Client: Which surface does the binder cover on this C-type lectin domain-containing protein from oysters (Ostreidae)?

Consultant: One face of a target helix and the loops beside it. The binder is a 67-residue minibinder with two helices. Every structure and binding outcome here is computed, not measured.

Client: The target sequence is: MIRIFCFVVLVTVASTERACDNGWLPYNNHCYWLSPSPLSFNNAVDICSKKGSNLIEIKDAAEEKWVFLQSRIRRYKTFWIGLTDVVNQNEYVYSSSGTKPIYTNWDKGQPQIGTKEDCAALPIDRKKWHDYPCSSKLQYICRKPANHYV

The starting binder is: MTEEERQIRLALFIRMYERSQRKLARLLAKMRRDGPGGPDAAEDRAFAAYLRDSIEFQQRMIARLRQ

A model of the two together, with the target as the first chain:
């Protein structure tokens, strides 16, 4: 009798949904989609929004390190970060919320003041953030919460 | 997305839209003063086109957030 209860418990199969949809990479309860081709900052924001996601907003060094590795694997040269000063010139804020970042990784002399370069990006060869003309066509990364679950 | 998050994002894109409209208005006034032969004419036309595209993008985002 006791062994029958233990056997029944061991046979229980839980059905789980994938953490991320096909084509999305899981990391730390989020899903990441790396673009196959470059777009302007605004078009990248628009595409990520249509995917139910946001253009990536790098929140800490651990996330940055992982995302940087994924971008290198895909032979990116530079990719957009979800920071812009379009709302208030020379004040970089997250494109999804308008809040200032706590974590930053700007290169020396970046961002440049009083330019037409209003959008943040990460050049792979520099490993540090630079501002670029928002009309530039760069690779981009969309991020959304994972589909599940404890 | 929560209703609060949606309202914050909507306000953000409305501010961006209003800023882009003011930039475009100032640029068009400058282009009228300088005339078609002005030293910045080609650059100013390109930036005006960029600002028009930005305004359209901001309108699309506002519309999406209102749905």

Does changing the binder's glutamine 58 to tyrosine cost affinity?

Consultant: No, predicted affinity is about the same. Gln58 has no steady contact, and tyrosine only grazes the target's Asn42 and Val86. A substitution carries forward only if the variant improves, so the starting binder remains the best design so far.

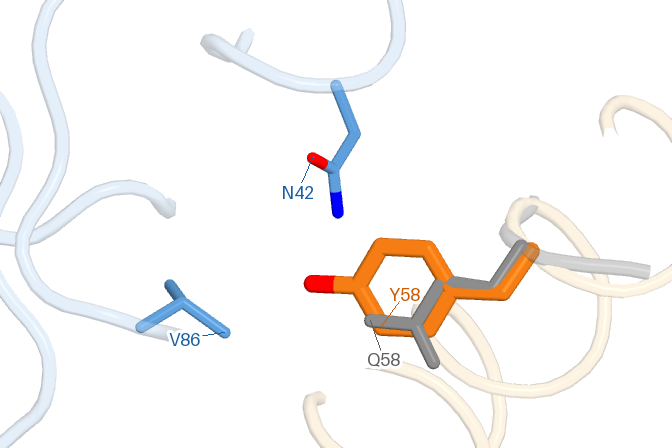
Glutamine 58 to tyrosine near target Asn42 and Val86, with the old side chain gray, the new one orange and target residues blue. Dashes in these pictures mark polar contacts in a single prediction; the description keeps to bonds found in a majority of the models.

Client: Is arginine 64 to lysine a gain or a loss?

Consultant: Seemingly a large loss in predicted binding. Arg64, on the second helix, forms a salt bridge with target Asp46 and a hydrogen bond to Ser49, despite the like charge of Lys50 nearby. With lysine, no reliable bound arrangement emerges. Positive charge alone appears insufficient.

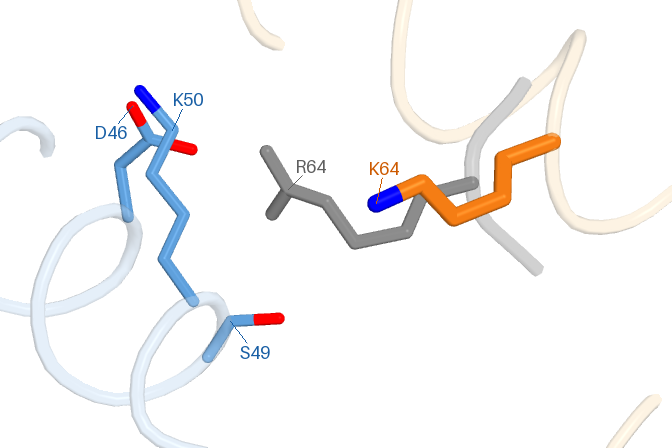
Arginine 64 to lysine, with target Asp46, Ser49 and Lys50.

Client: Take arginine 15 to alanine with phenylalanine 57 to histidine. Which binds more tightly, that variant or the best design so far?

Consultant: The best design so far, by a wide predicted margin. Arg15 only brushes target Val87, whereas Phe57 rests against Asn42, Val45 and Asp46 on the target helix. The variant cannot be placed with confidence. I suspect the smaller, more polar histidine, but the substitutions come together.

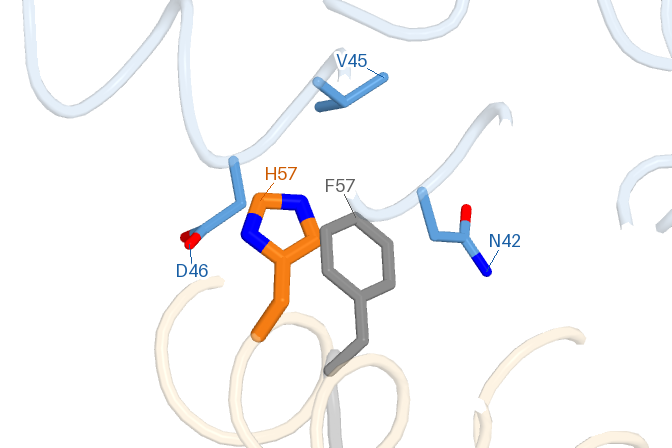
Phenylalanine 57 to histidine, with target Asn42, Val45 and Asp46.

Client: Does phenylalanine 13 to tyrosine lose affinity?

Consultant: No, it gains predicted affinity and becomes the best design so far. On the first helix, Phe13 skims target Ser95, and tyrosine skims both Ser95 and Val45. The added hydroxyl can form hydrogen bonds, but these faint contacts do not explain the gain.

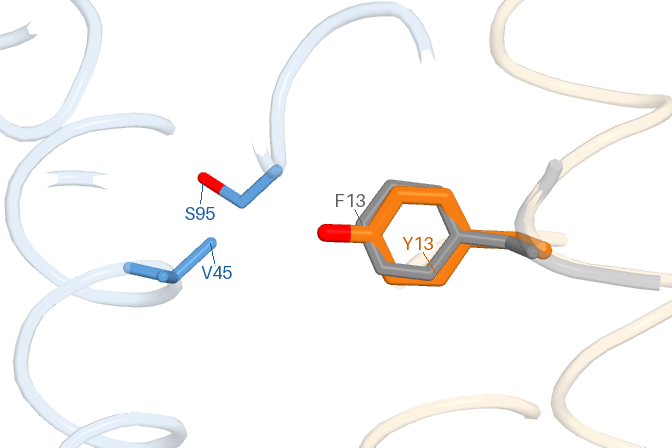
Phenylalanine 13 to tyrosine, with target Val45 and Ser95.

Client: Would you call arginine 19 to threonine a gain or a loss?

Consultant: A predicted gain, so Thr19 joins Tyr13. Arg19 hydrogen-bonds to the backbone of target Val86 and Val87 and leans on Val87. Threonine keeps only the leaning contact, but the binder's Lys23 now bonds to the Val86 backbone and meets Glu117. The shorter side chain may give Lys23 room.

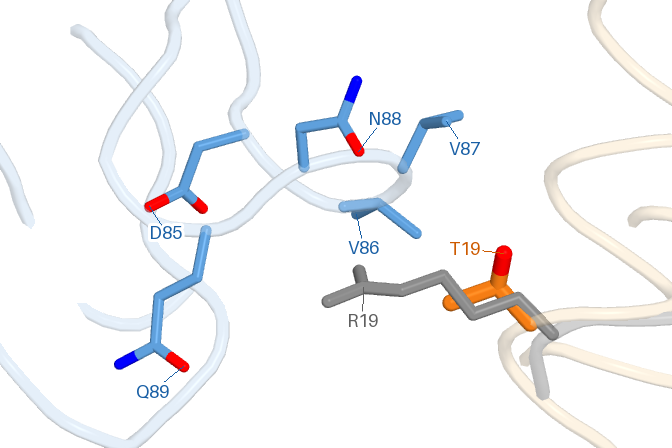
Arginine 19 to threonine, with the target loop from Asp85 to Gln89.

Client: How does arginine 9 to glutamate with arginine 64 to valine compare with the best design so far?

Consultant: It is predicted to bind far less tightly, with no dependable placement. Arg9 hydrogen-bonds to target Asn54 and the Ser96 backbone, and glutamate cannot donate such bonds. Valine cannot replace Arg64's salt bridge to Asp46. Either substitution could be responsible.

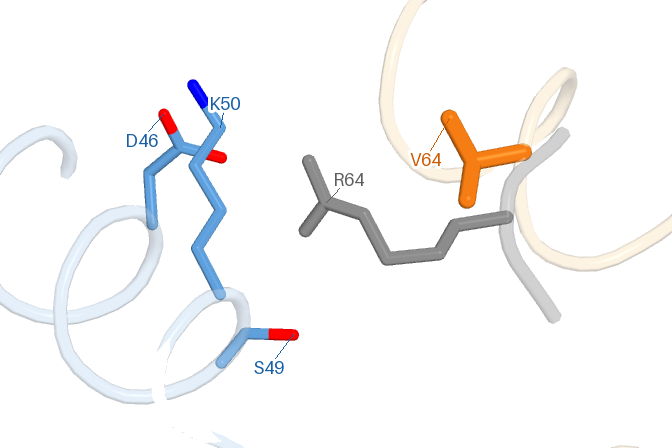
Arginine 64 to valine, with target Asp46, Ser49 and Lys50.

Client: Does methionine 16 to leucine lose affinity?

Consultant: Yes, predicted affinity falls. Both side chains sit against target Val86 and Val87, so the contacts offer no explanation. Flexible, unbranched methionine may simply fit those valines better.

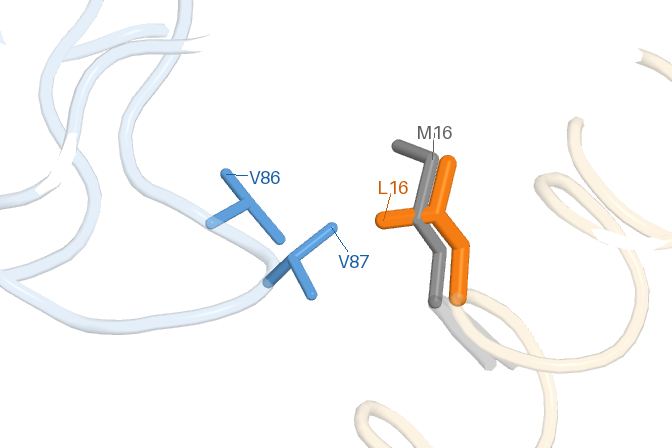
Methionine 16 to leucine, with target Val86 and Val87.

Client: Is isoleucine 8 to leucine with arginine 9 to glutamate a gain or a loss?

Consultant: A large loss, as modelled. Leu8 hardly reaches target Ser97, where isoleucine sits snugly. Glu9 still lies against Ser96 but lacks both of arginine's hydrogen bonds. The binder's Tyr13 gains a bond to the Ser95 backbone, apparently too little to compensate. Neither substitution can be singled out.

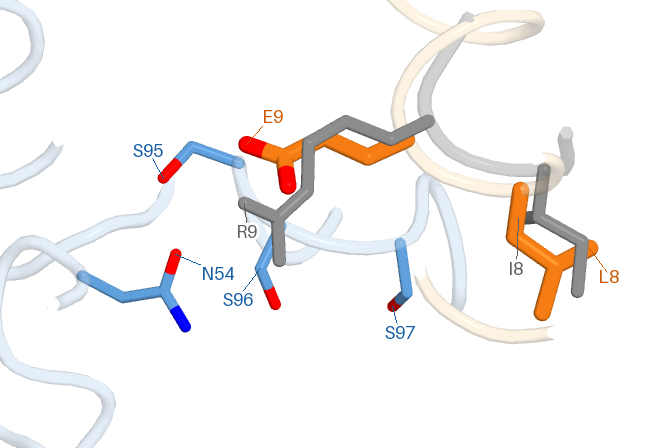
Arginine 9 to glutamate and isoleucine 8 to leucine, with target Asn54, Ser95, Ser96 and Ser97.

Client: Which binds more tightly, the best design so far or leucine 12 to alanine with arginine 60 to asparagine?

Consultant: The best design so far is strongly favored in the predictions. Leu12 covers target Ser97 and Gly98, and Arg60 makes another salt bridge to Asp46. The variant, lacking that bulk and that charge, has no convincing bound position. Each loss could matter.

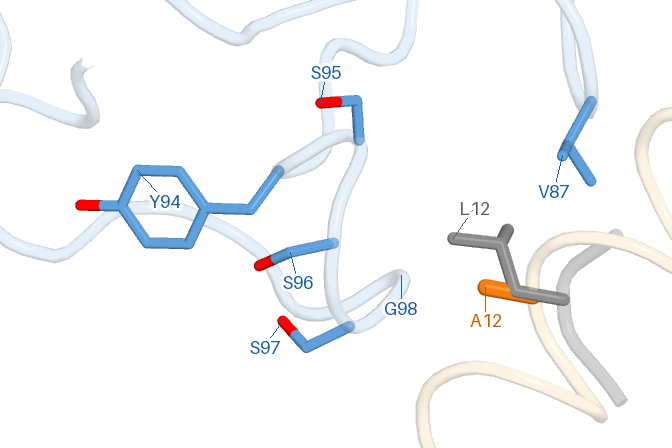
Leucine 12 to alanine, with target Val87 and the loop from Tyr94 to Gly98.

Client: Does leucine 51 to methionine with phenylalanine 57 to isoleucine lose affinity?

Consultant: Yes, predicted affinity drops sharply. Position 51 just grazes target Glu117 either way. Ile57 keeps Asn42 and Asp46 but trades Val45 for Asn43. Elsewhere, the binder's Lys23 and Tyr50 lose contacts with Glu117, including Lys23's salt bridge. Replacing a flat ring with a branched chain may shift the binder, though Met51 could contribute.

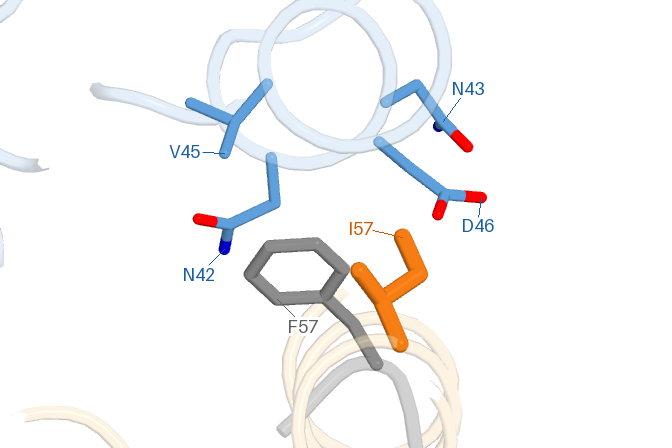
Phenylalanine 57 to isoleucine, with target Asn42, Asn43, Val45 and Asp46.

Client: With Tyr13 and Thr19 now in place, is arginine 64 to lysine a gain or a loss?

Consultant: Again a large predicted loss. Lysine keeps the hydrogen bond to target Ser49 but not the salt bridge to Asp46, and the binder's Met61 leaves Ser49. Arginine's longer reach and broad guanidinium tip probably let it serve both partners at once.

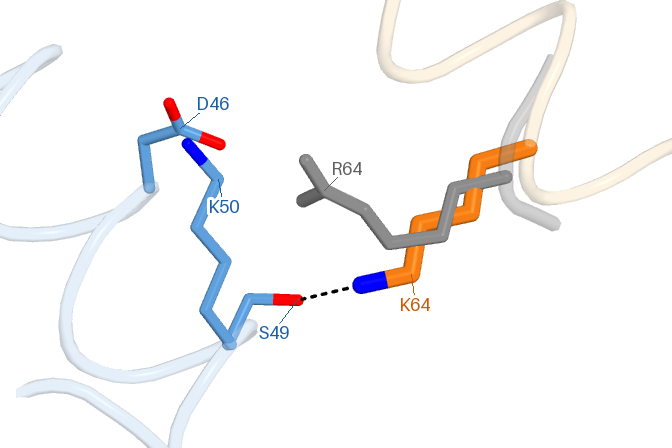
Arginine 64 to lysine, with target Asp46, Ser49 and Lys50.

Client: Compare isoleucine 8 to alanine plus tyrosine 13 to phenylalanine with the best design so far.

Consultant: The variant is expected to bind less tightly. Alanine retains only a trace of isoleucine's contact with target Ser97. Phe13 brushes Val45 and Ser95 as tyrosine does, but reverses an earlier gain, so alanine's own cost is unclear.

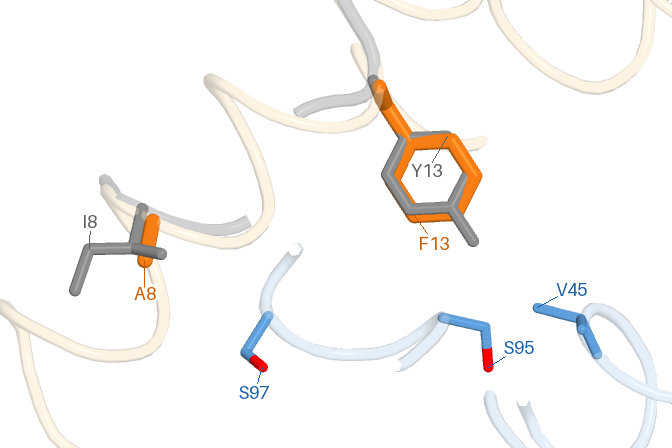
Tyrosine 13 to phenylalanine and isoleucine 8 to alanine, with target Val45, Ser95 and Ser97.

Client: Does arginine 9 to glutamine with phenylalanine 47 to tryptophan lose affinity?

Consultant: No, predicted affinity rises, and both substitutions enter the best design so far. Gln9 stays against target Ser96 without arginine's hydrogen bonds, so those seem dispensable here. Phe47 has no steady contact, while the larger tryptophan lies against target Lys116 and Glu117. The binder's Tyr13 also bonds to the Ser95 backbone, though Met16 slips off Val87. The new ring contact is a plausible cause, but the pair shares the credit.

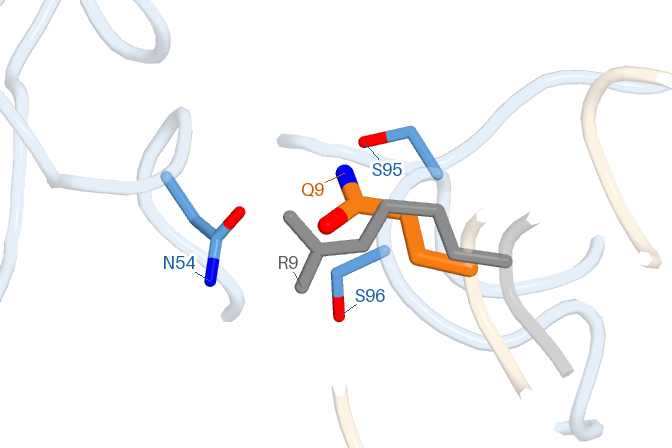
Arginine 9 to glutamine, with target Asn54, Ser95 and Ser96.

Client: Is aspartate 53 to glutamate with phenylalanine 57 to alanine a gain or a loss?

Consultant: Seemingly a large loss in computed binding. Asp53 has no steady partner, and the longer glutamate reaches target Asn43 with a hydrogen bond. Ala57, however, keeps only Asn42, giving up Val45 and Asp46. The new bond probably cannot make up for the missing ring.

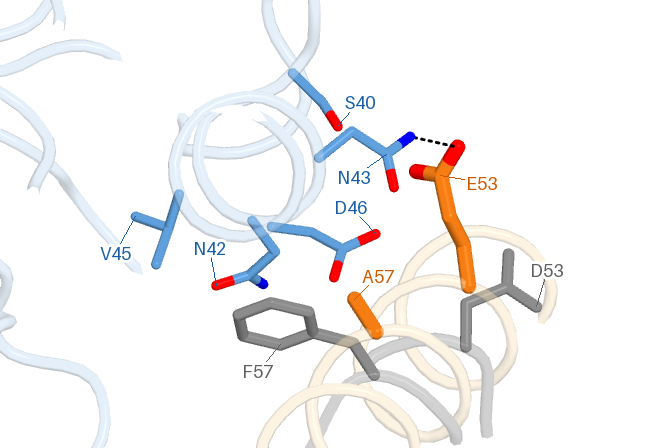
Phenylalanine 57 to alanine and aspartate 53 to glutamate, with target Ser40, Asn42, Asn43, Val45 and Asp46.

Client: Which binds more tightly, phenylalanine 57 to leucine or the best design so far?

Consultant: The best design so far, by a large predicted margin. Leucine touches the same target Asn42, Val45 and Asp46. Elsewhere, the binder's Tyr13 loses its bond to Ser95, while Gln9 gains one to Asn54. That hardly explains so large a drop. I infer that the ring's broad, flat shape matters beyond being hydrophobic.

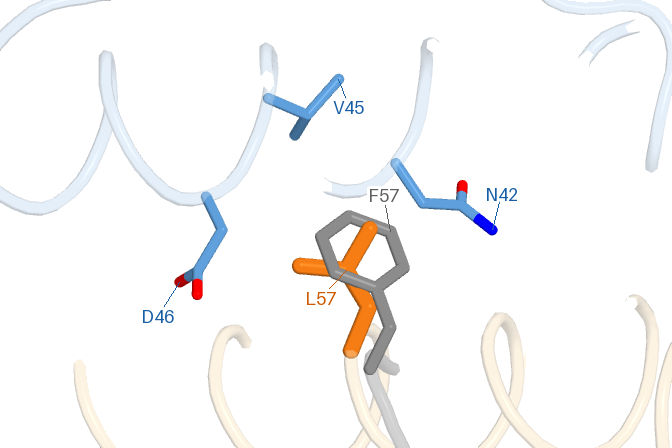
Phenylalanine 57 to leucine, with target Asn42, Val45 and Asp46.

Client: Does methionine 16 to leucine with phenylalanine 57 to alanine lose affinity?

Consultant: Yes, the predicted loss is large. Leu16 touches target Val87 as well as Val86, but Ala57 retains only Asp46, and the binder's Lys23 loses its bond to the Val86 backbone. Leu16 is unfavorable alone in an earlier variant, so both substitutions may contribute.

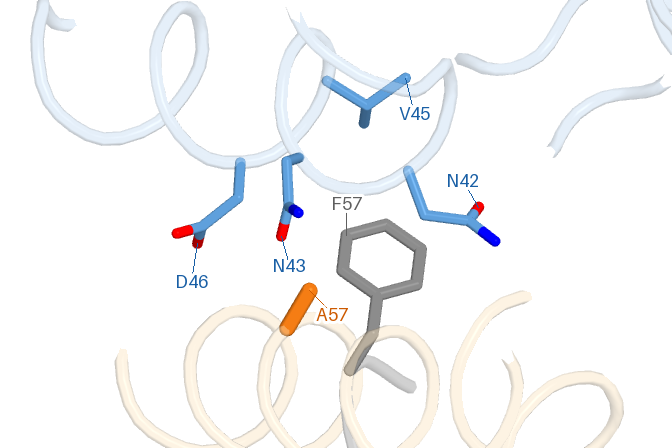
Phenylalanine 57 to alanine, with target Asn42, Asn43, Val45 and Asp46.

Client: And phenylalanine 57 to alanine alone, a gain or a loss?

Consultant: A large predicted loss. Alanine touches only target Asn42, and the binder's Met16 regaining Val87 does not rescue it. Removing the ring is enough by itself, so it could account for both paired variants containing Ala57.

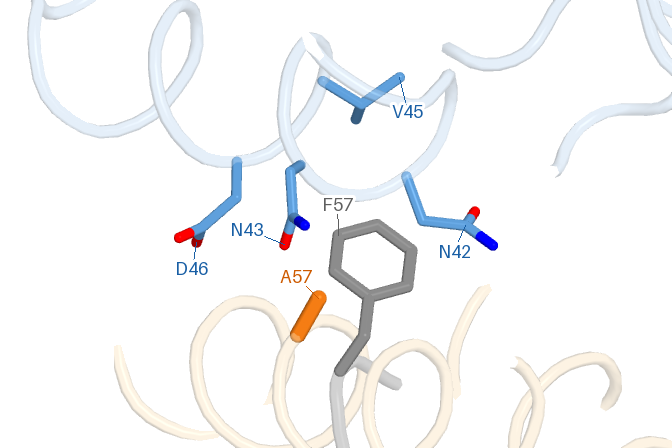
Phenylalanine 57 to alanine as a single substitution, with target Asn42, Asn43, Val45 and Asp46.

Client: Which design is best overall?

Consultant: The one with arginine 9 to glutamine, phenylalanine 13 to tyrosine, arginine 19 to threonine and phenylalanine 47 to tryptophan. It is predicted to bind far better than the start, with a confidently modelled interface.

Its sequence is: MTEEERQIQLALYIRMYETSQRKLARLLAKMRRDGPGGPDAAEDRAWAAYLRDSIEFQQRMIARLRQ

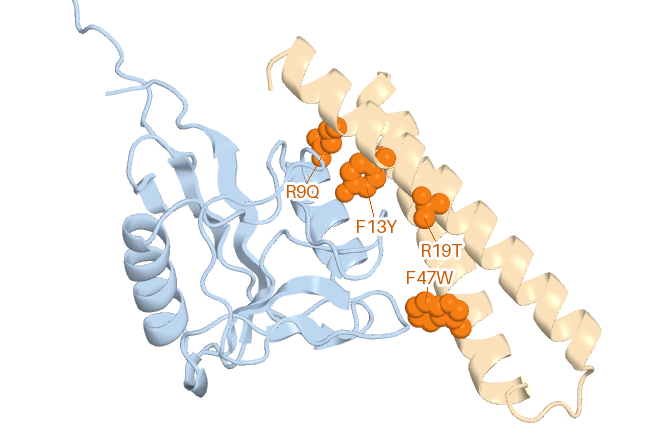
The final complex, with the target pale blue, the binder pale orange and side chains that differ from the start as orange spheres.

Client: What does this target want from a binder?

Consultant: Against the target helix, the predictions favor phenylalanine at binder position 57, covering Asn42, Val45 and Asp46, and arginine at 64, linking Asp46 and Ser49. Arg60 also pairs with Asp46, though it is never changed alone.

Along the target loops, they favor tyrosine at 13 by Ser95, methionine at 16 against Val86, and threonine at 19 against Val87, with the binder's Lys23 reaching Val86 and Glu117. Support for hydrophobic Ile8 and Leu12 over target Ser97, neutral Gln9 by Ser96, and a large Trp47 against Lys116 and Glu117 comes only from paired substitutions.

They disfavor leucine or alanine at 57, lysine at 64 and leucine at 16. Histidine or isoleucine at 57, valine at 64 and glutamate at 9 appear only in pairs predicted to bind far worse, so they warrant caution too.